Q: The target is a BLUF domain-containing protein from Paracoccus, with this sequence: MQLTRLVYASNHGGIDIDTLREISEISTANNSRDGITGFLVASEEDFMEFLEGSRTAIAQSFIRIVQDDRHRHIRVLLAGPIKSRICANWTMHSVELAQIDADIMTRYWVNGSFSPDELSAEELETLCFELCSTASKHPEISPFTTPKS

The starting minibinder is: KKKKKKKKKKKVWRLEQRLKQILFVLIELYKLDEDLFEDFYKFMKKWMKKQLKIAKKKGGDDKEMEELFKKFLAILR

Backbone model:
Amino acid sequence: MQLTRLVYASNHGGIDIDTLREISEISTANNSRDGITGFLVASEEDFMEFLEGSRTAIAQSFIRIVQDDRHRHIRVLLAGPIKSRICANWTMHSVELAQIDADIMTRYWVNGSFSPDELSAEELETLCFELCSTASKHPEISPFTTPKS
Amino acid sequence: KKKKKKKKKKKVWRLEQRLKQILFVLIELYKLDEDLFEDFYKFMKKWMKKQLKIAKKKGGDDKEMEELFKKFLAILR
């Protein structure tokens, strides 16, 4: 079984929490069905999404993504075969930028803004690993609920 | 009438932007992973051919959309 990783960024132009929740719920259902694991970061203007799965499943998922009006200016940041998943426990997990650890933000953001386009492939892989690891440490954190569990 | 024509022109413009985005993504995928590119390319061509058939069935209201799909399918050859 050959696994594939795809990382892309896109612009959503200002998304509200209800729309983000809807995207996350639909993506979770689709990804669970298709054997895709991943993680979606939503900043004020942009998405970055990290997906792992079979090559065919990733391609089918991405053709749906490129057709979605909520994903504008899509840029592929990484794509390639992998030996193992780094986010195997997540069919989809979304986080708003405000929920991301400040240490992560200062290392990977350029001029105080979310700019994954400026990261090298190695930096991007490290960021994705750290985001998946943070989500595993705090599985009760949801981007759609008030932080007080 | 004028509101309906404006809405249709905006729809055609959005489709054209979408198709340009798909071509850009194809180029990026080709540079990064040729096998993933081939899978995406096949699915995208199948989708475009299906949309072209739908646009041809609807006739004159979708003529601009039909021409866009023809143009982009020709680029893909």

A: All structures and binding outcomes here are predictions from a modeled interface, not measurements.

Q: In helix 2, the binder's Met44 packs against the target's Ile63. What does p.Met44Leu do?

A: Predicted affinity is higher, and this variant becomes the parent. Leu44 keeps the same partner, so the contacts don't explain the gain, though a less flexible hydrophobic side chain may settle more readily against Ile63.

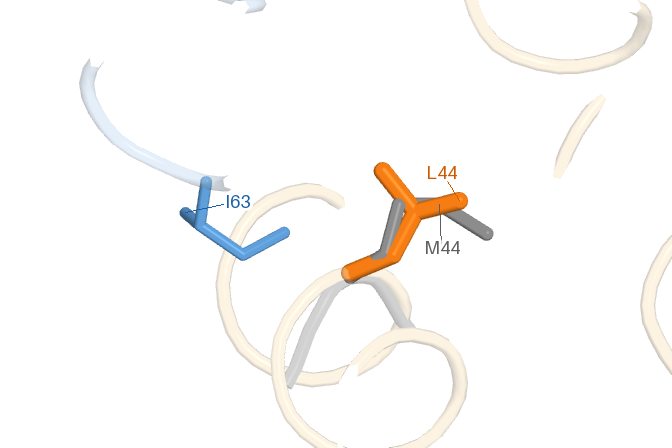
p.Met44Leu beside target Ile63, with the old side chain gray, the new one orange and target residues blue. Throughout, dashed lines are the polar contacts of just the one model drawn; a bond that most other predictions lack is treated as absent in the text.

Q: What about p.Leu29Asn/p.Leu36Ile/p.Phe40Lys/p.Phe43Met? The old residues cover a largely hydrophobic target patch including Ile58, Ala59, Phe62, Ile63, Val66 and Val76.

A: Predicted binding is sharply reduced, and no reliable complex emerges. Burying polar Asn29 and charged Lys40 is probably costly, but neither is tested alone.

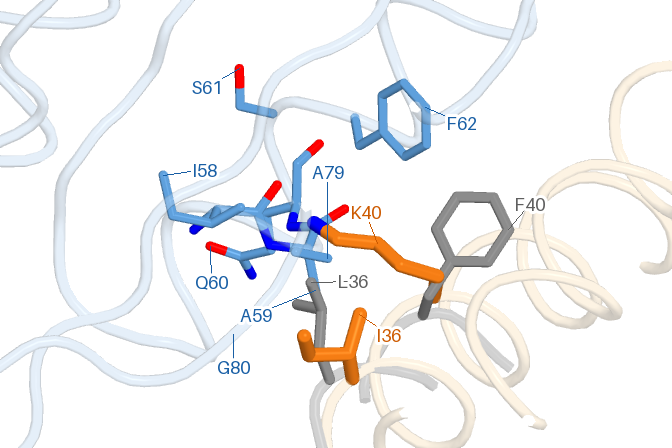
p.Leu36Ile/p.Phe40Lys overlaid on the parent's pose, near target Ile58, Ala59 and Phe62.

Q: Binder Leu36 sits against target Thr4, Arg55, Ile58 and Ala59. How does p.Leu36Gln fare?

A: It is far inferior by the score, with no dependable placement on the target. Glutamine's amide likely finds too few hydrogen-bond partners here to make up for shedding its water.

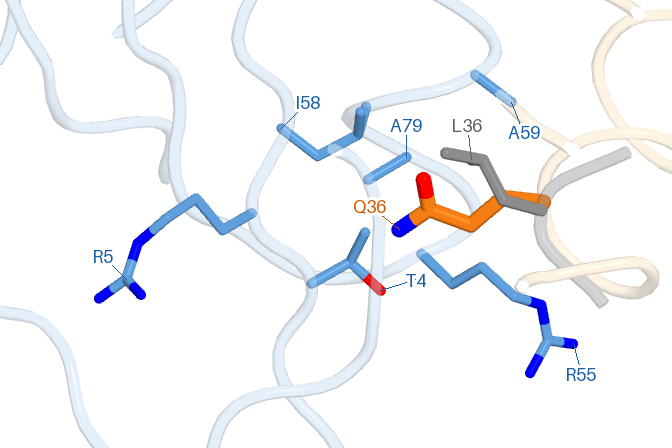
p.Leu36Gln overlaid on the parent's pose, near target Thr4, Arg55, Ile58 and Ala59.

Q: And p.Arg18Lys/p.Leu29Arg/p.Asp33Phe/p.Leu44Met? Arg18 hydrogen-bonds to the target backbone at Val66, Asp68 and His71 and forms a salt bridge with Asp69. Leu29 touches target Phe62 and Val76, Asp33 touches Ala79 and Gly80, and Leu44 touches Ile63.

A: Predicted affinity is much lower, and the binding mode is uncertain. A plausible cause is Arg29, which brings a charge to a hydrophobic spot.

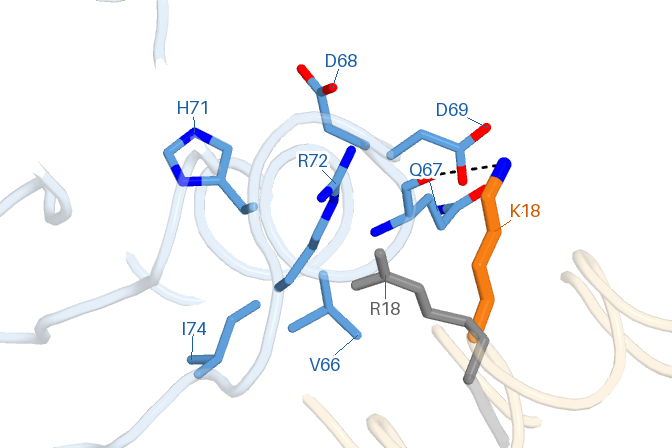
p.Arg18Lys near target Val66, Asp68, Asp69 and His71.

Q: Binder Val25 meets target Phe62 and Ile74, Phe43 lies across Thr56, Ala59, Gln60 and Ile63, and Trp47 hydrogen-bonds to Gln67. What comes of p.Val25Glu/p.Phe43Thr/p.Trp47Tyr?

A: The combination is predicted to diminish binding severely, leaving no trustworthy structure. Glu25 may bury a charge, while little Thr43 probably leaves a gap.

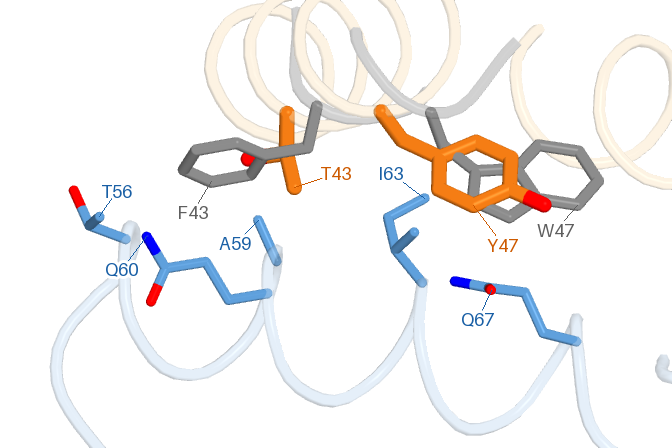
p.Phe43Thr/p.Trp47Tyr near target Ala59, Gln60, Ile63 and Gln67.

Q: How about p.Gln21Glu/p.Ile22Leu/p.Phe40Leu/p.Phe43Glu? Gln21 touches target His73, Ile22 touches Val66, and the phenylalanines share Ile63.

A: Predicted binding is greatly reduced. Glu21 and Glu43 make new hydrogen bonds, but Leu40 no longer reaches target Val66, and binder Arg18 and Glu28 lose contacts. The polar gains apparently cannot offset losses that include two aromatic rings.

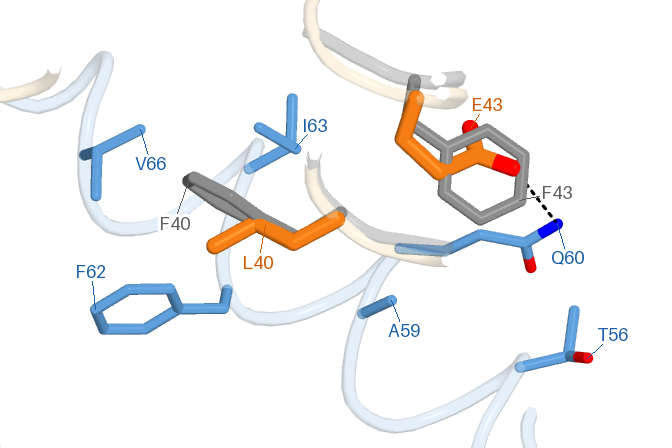
p.Phe43Glu/p.Phe40Leu near target Gln60, Phe62, Ile63 and Val66.

Q: Consider p.Arg18His/p.Glu28Thr/p.Asp35Glu/p.Asp39Gly. Besides Arg18's network, this involves Glu28's hydrogen bond to the target's Val76 backbone, Asp35's contact with Arg55, and Asp39's bonds to Arg55 and Thr56.

A: Predicted affinity is far lower. Glu35 takes over the Arg55 salt bridge, but Gly39 only grazes target Ala59, His18 keeps little of the network, and binder positions 28 and 47 lose their hydrogen bonds. Glycine may also destabilize helix 2.

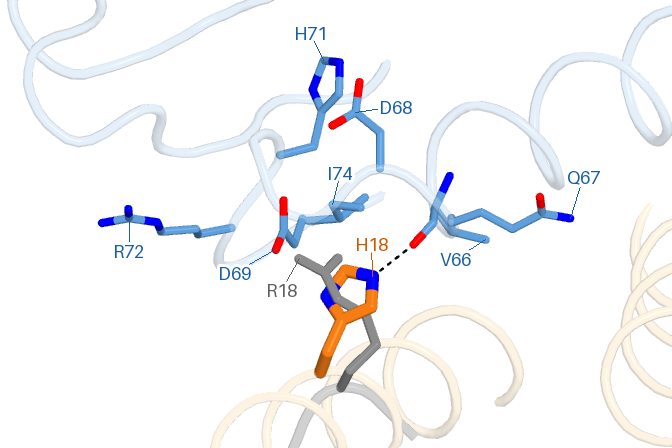
p.Arg18His near target Val66, Asp69 and His71.

Q: What does p.Arg18Lys do alone to those bonds with the target's backbone and Asp69?

A: Predicted binding is essentially unchanged, so the parent stays. Lys18 keeps the backbone hydrogen bonds and packs against target Val66 and Gln67. The Asp69 salt bridge disappears, suggesting it is dispensable.

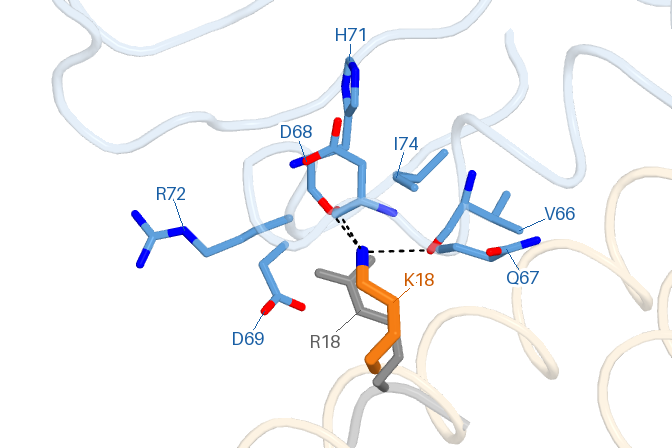
p.Arg18Lys beside target Val66, Gln67, Asp68, Asp69 and His71.

Q: And p.Arg18Pro/p.Val25Ala/p.Glu28Gln, where the old residues engage the target around Asp69, Phe62 and Ile74, and Val76, respectively?

A: That variant is inferior by the score. Gln28 preserves the backbone bond, but Ala25 loses target Ile74, and Pro18 merely touches Gln67. Proline cannot donate hydrogen bonds and may distort helix 1.

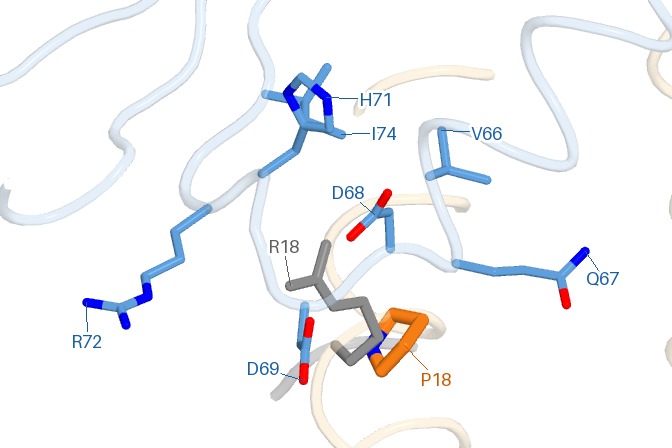
p.Arg18Pro near target Val66, Gln67 and Asp69.

Q: What happens with p.Lys7Glu/p.Leu15Met/p.Arg18Lys/p.Leu32Lys? Lys7 and Leu15 make no lasting contact, Arg18 has its polar network, and Leu32 rests on target Val76, Leu78 and Ala79.

A: Predicted affinity is about the same, and the parent is retained. Lys18 bonds to target Val66 and Asp69, while Lys32 lies along Val76, Leu77 and Leu78. Its carbon chain can probably pack while the charge stays in water.

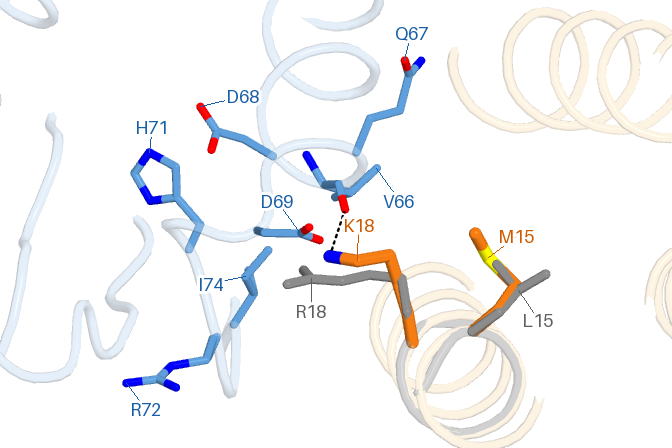
p.Arg18Lys/p.Leu15Met with target Val66, Asp69 and His71.

Q: What of p.Arg18Lys/p.Phe40Leu/p.Leu44Lys? Alongside Arg18's bonds, Phe40 covers target Phe62, Ile63 and Val66, and Leu44 adjoins Ile63.

A: It is predicted to diminish binding greatly. Leu40 again misses target Val66. Lys44 hydrogen-bonds to Gln67, while binder Trp47 loses that bond and Lys18 makes no polar contacts. Since p.Arg18Lys alone is neutral, the smaller residue at 40 or the charge at 44 is more suspect.

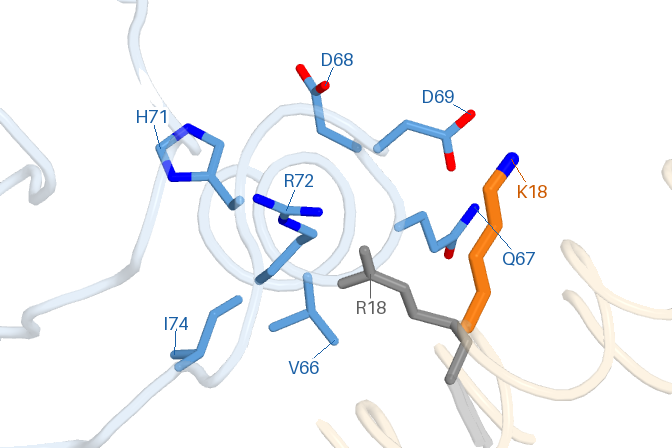
p.Arg18Lys near target Val66, Gln67 and Asp69.

Q: Binder Leu32 lies on the target strand at Val76, Leu78 and Ala79. What is the effect of p.Leu32Tyr?

A: It is level with the parent by the score and is not carried forward. Tyr32 adds a hydrogen bond to the target's Leu77 backbone, while binder Asp33 loses Ala79. This position seems tolerant.

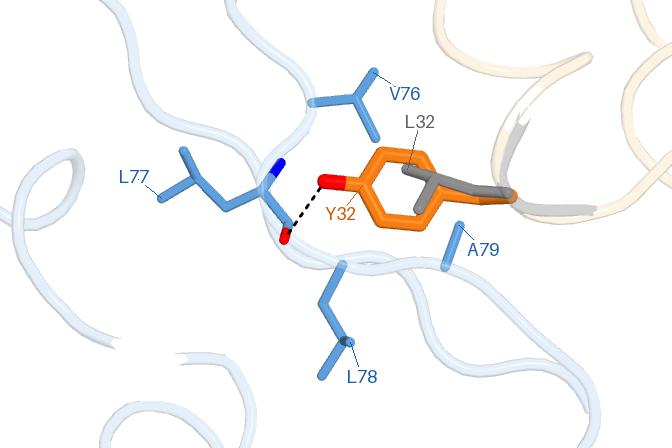
p.Leu32Tyr beside target Val76, Leu77, Leu78 and Ala79.

Q: How does p.Arg18Lys/p.Leu32Ile/p.Leu36Gln do, altering the contacts around target Asp69, Val76 and Ile58, respectively?

A: Predicted binding is drastically reduced, with no convincing docked arrangement. Gln36 is the likely cause, because it has the same effect alone.

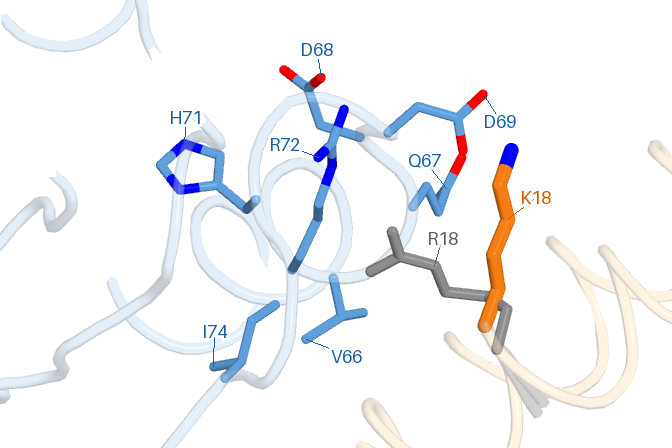
p.Arg18Lys overlaid on the parent's pose, near target Val66, Asp69 and His71.

Q: And p.Leu36Phe/p.Trp47Asp/p.Phe69Tyr? Leu36 packs beside target Ile58, Trp47 bonds to Gln67, and binder Phe69, in helix 3, has no steady contact.

A: This variant is predicted to boost binding and becomes the parent. Phe36 keeps leucine's partners and also reaches target Leu6. Asp47 retains a hydrogen bond to Gln67 and touches Ile63, while Tyr69 stays clear. Fuller packing at 36 may outweigh binder Arg18's loss of backbone bonds, though no replacement is isolated.

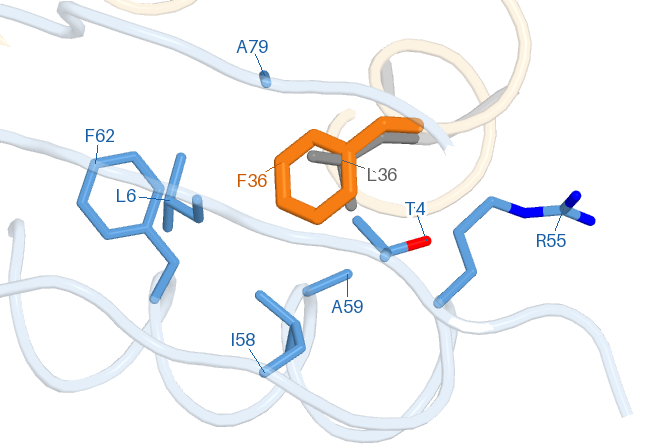
p.Leu36Phe among target Thr4, Leu6, Arg55, Ile58 and Ala59.

Q: Binder Leu76, in helix 3, makes no persistent target contact. What does p.Leu76Thr do?

A: Predicted binding is effectively unchanged, and the parent stands. Thr76 also stays off the interface, which likely explains this.

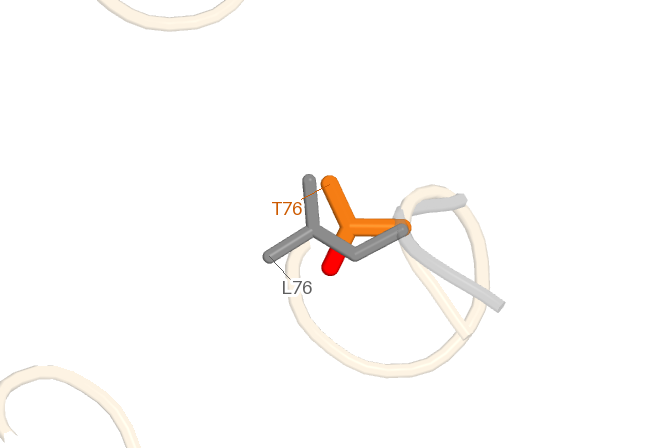
p.Leu76Thr, with no target residue close enough to draw.

Q: What about p.Glu28Thr/p.Tyr30Glu/p.Gln51Arg/p.Glu66Ala? Of these binder residues, only Glu28 steadily touches the target, packing on Val76 and bonding to its backbone.

A: Predicted affinity is higher, making this the parent. Arg51 now reaches target Gln67, and Thr28 packs on Val76 without the hydrogen bond. Binder Leu29 loses target Phe62, and Glu30 and Ala66 remain uninvolved. Arg51 may help, but the contacts don't clearly account for the gain.

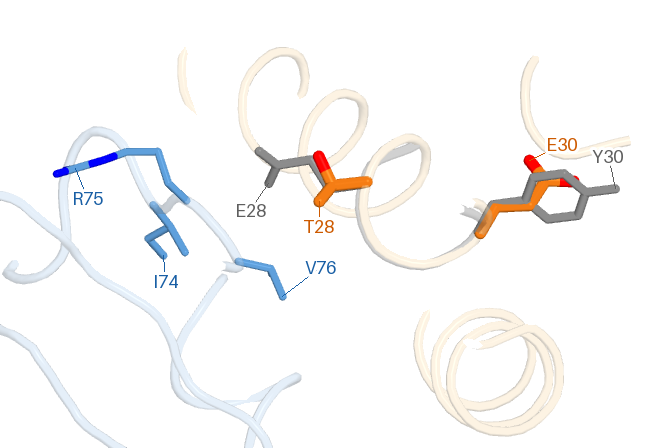
p.Glu28Thr/p.Tyr30Glu with target Ile74, Arg75 and Val76.

Q: Which design is best overall?

A: That last variant, which is far superior to the start by the score and has a confidently modeled interface. It carries p.Glu28Thr/p.Tyr30Glu/p.Leu36Phe/p.Met44Leu/p.Trp47Asp/p.Gln51Arg/p.Glu66Ala/p.Phe69Tyr.

Its sequence is: KKKKKKKKKKKVWRLEQRLKQILFVLITLEKLDEDFFEDFYKFLKKDMKKRLKIAKKKGGDDKEMAELYKKFLAILR

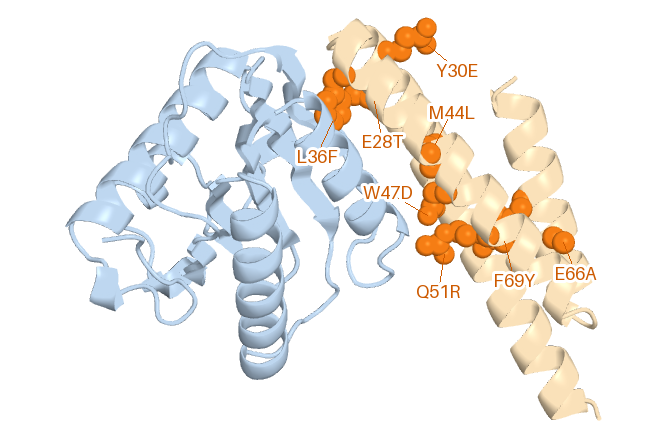
The final complex, with the target pale blue, the binder pale orange and side chains that differ from the start as orange spheres.

Q: What does this target want from a binder?

A: The predictions favor a hydrophobic face spanning helices 1 and 2. Binder Ile22, Val25 and Leu29 cover target Val66, Phe62, Ile74 and Val76. Position 36 favors leucine or phenylalanine, the latter reaching target Leu6. Phe40, Phe43 and Leu44 surround target Ile63.

Around that core, the favored designs have arginine or lysine at 18 near target Asp69, Gln21 against the His73 and Ile74 backbone, Asp39 paired with Arg55, and a hydrogen-bonding side chain at 47 for Gln67. Position 32 accepts leucine, lysine or tyrosine.

Glutamine at 36 is the clearest thing to avoid. Polar or charged residues at 25, 29, 40, 43 and 44, leucine at 40, proline at 18 and glycine at 39 also look unfavorable, though they appear only in combinations. Extra hydrogen bonds do not seem to make up for lost hydrophobic packing.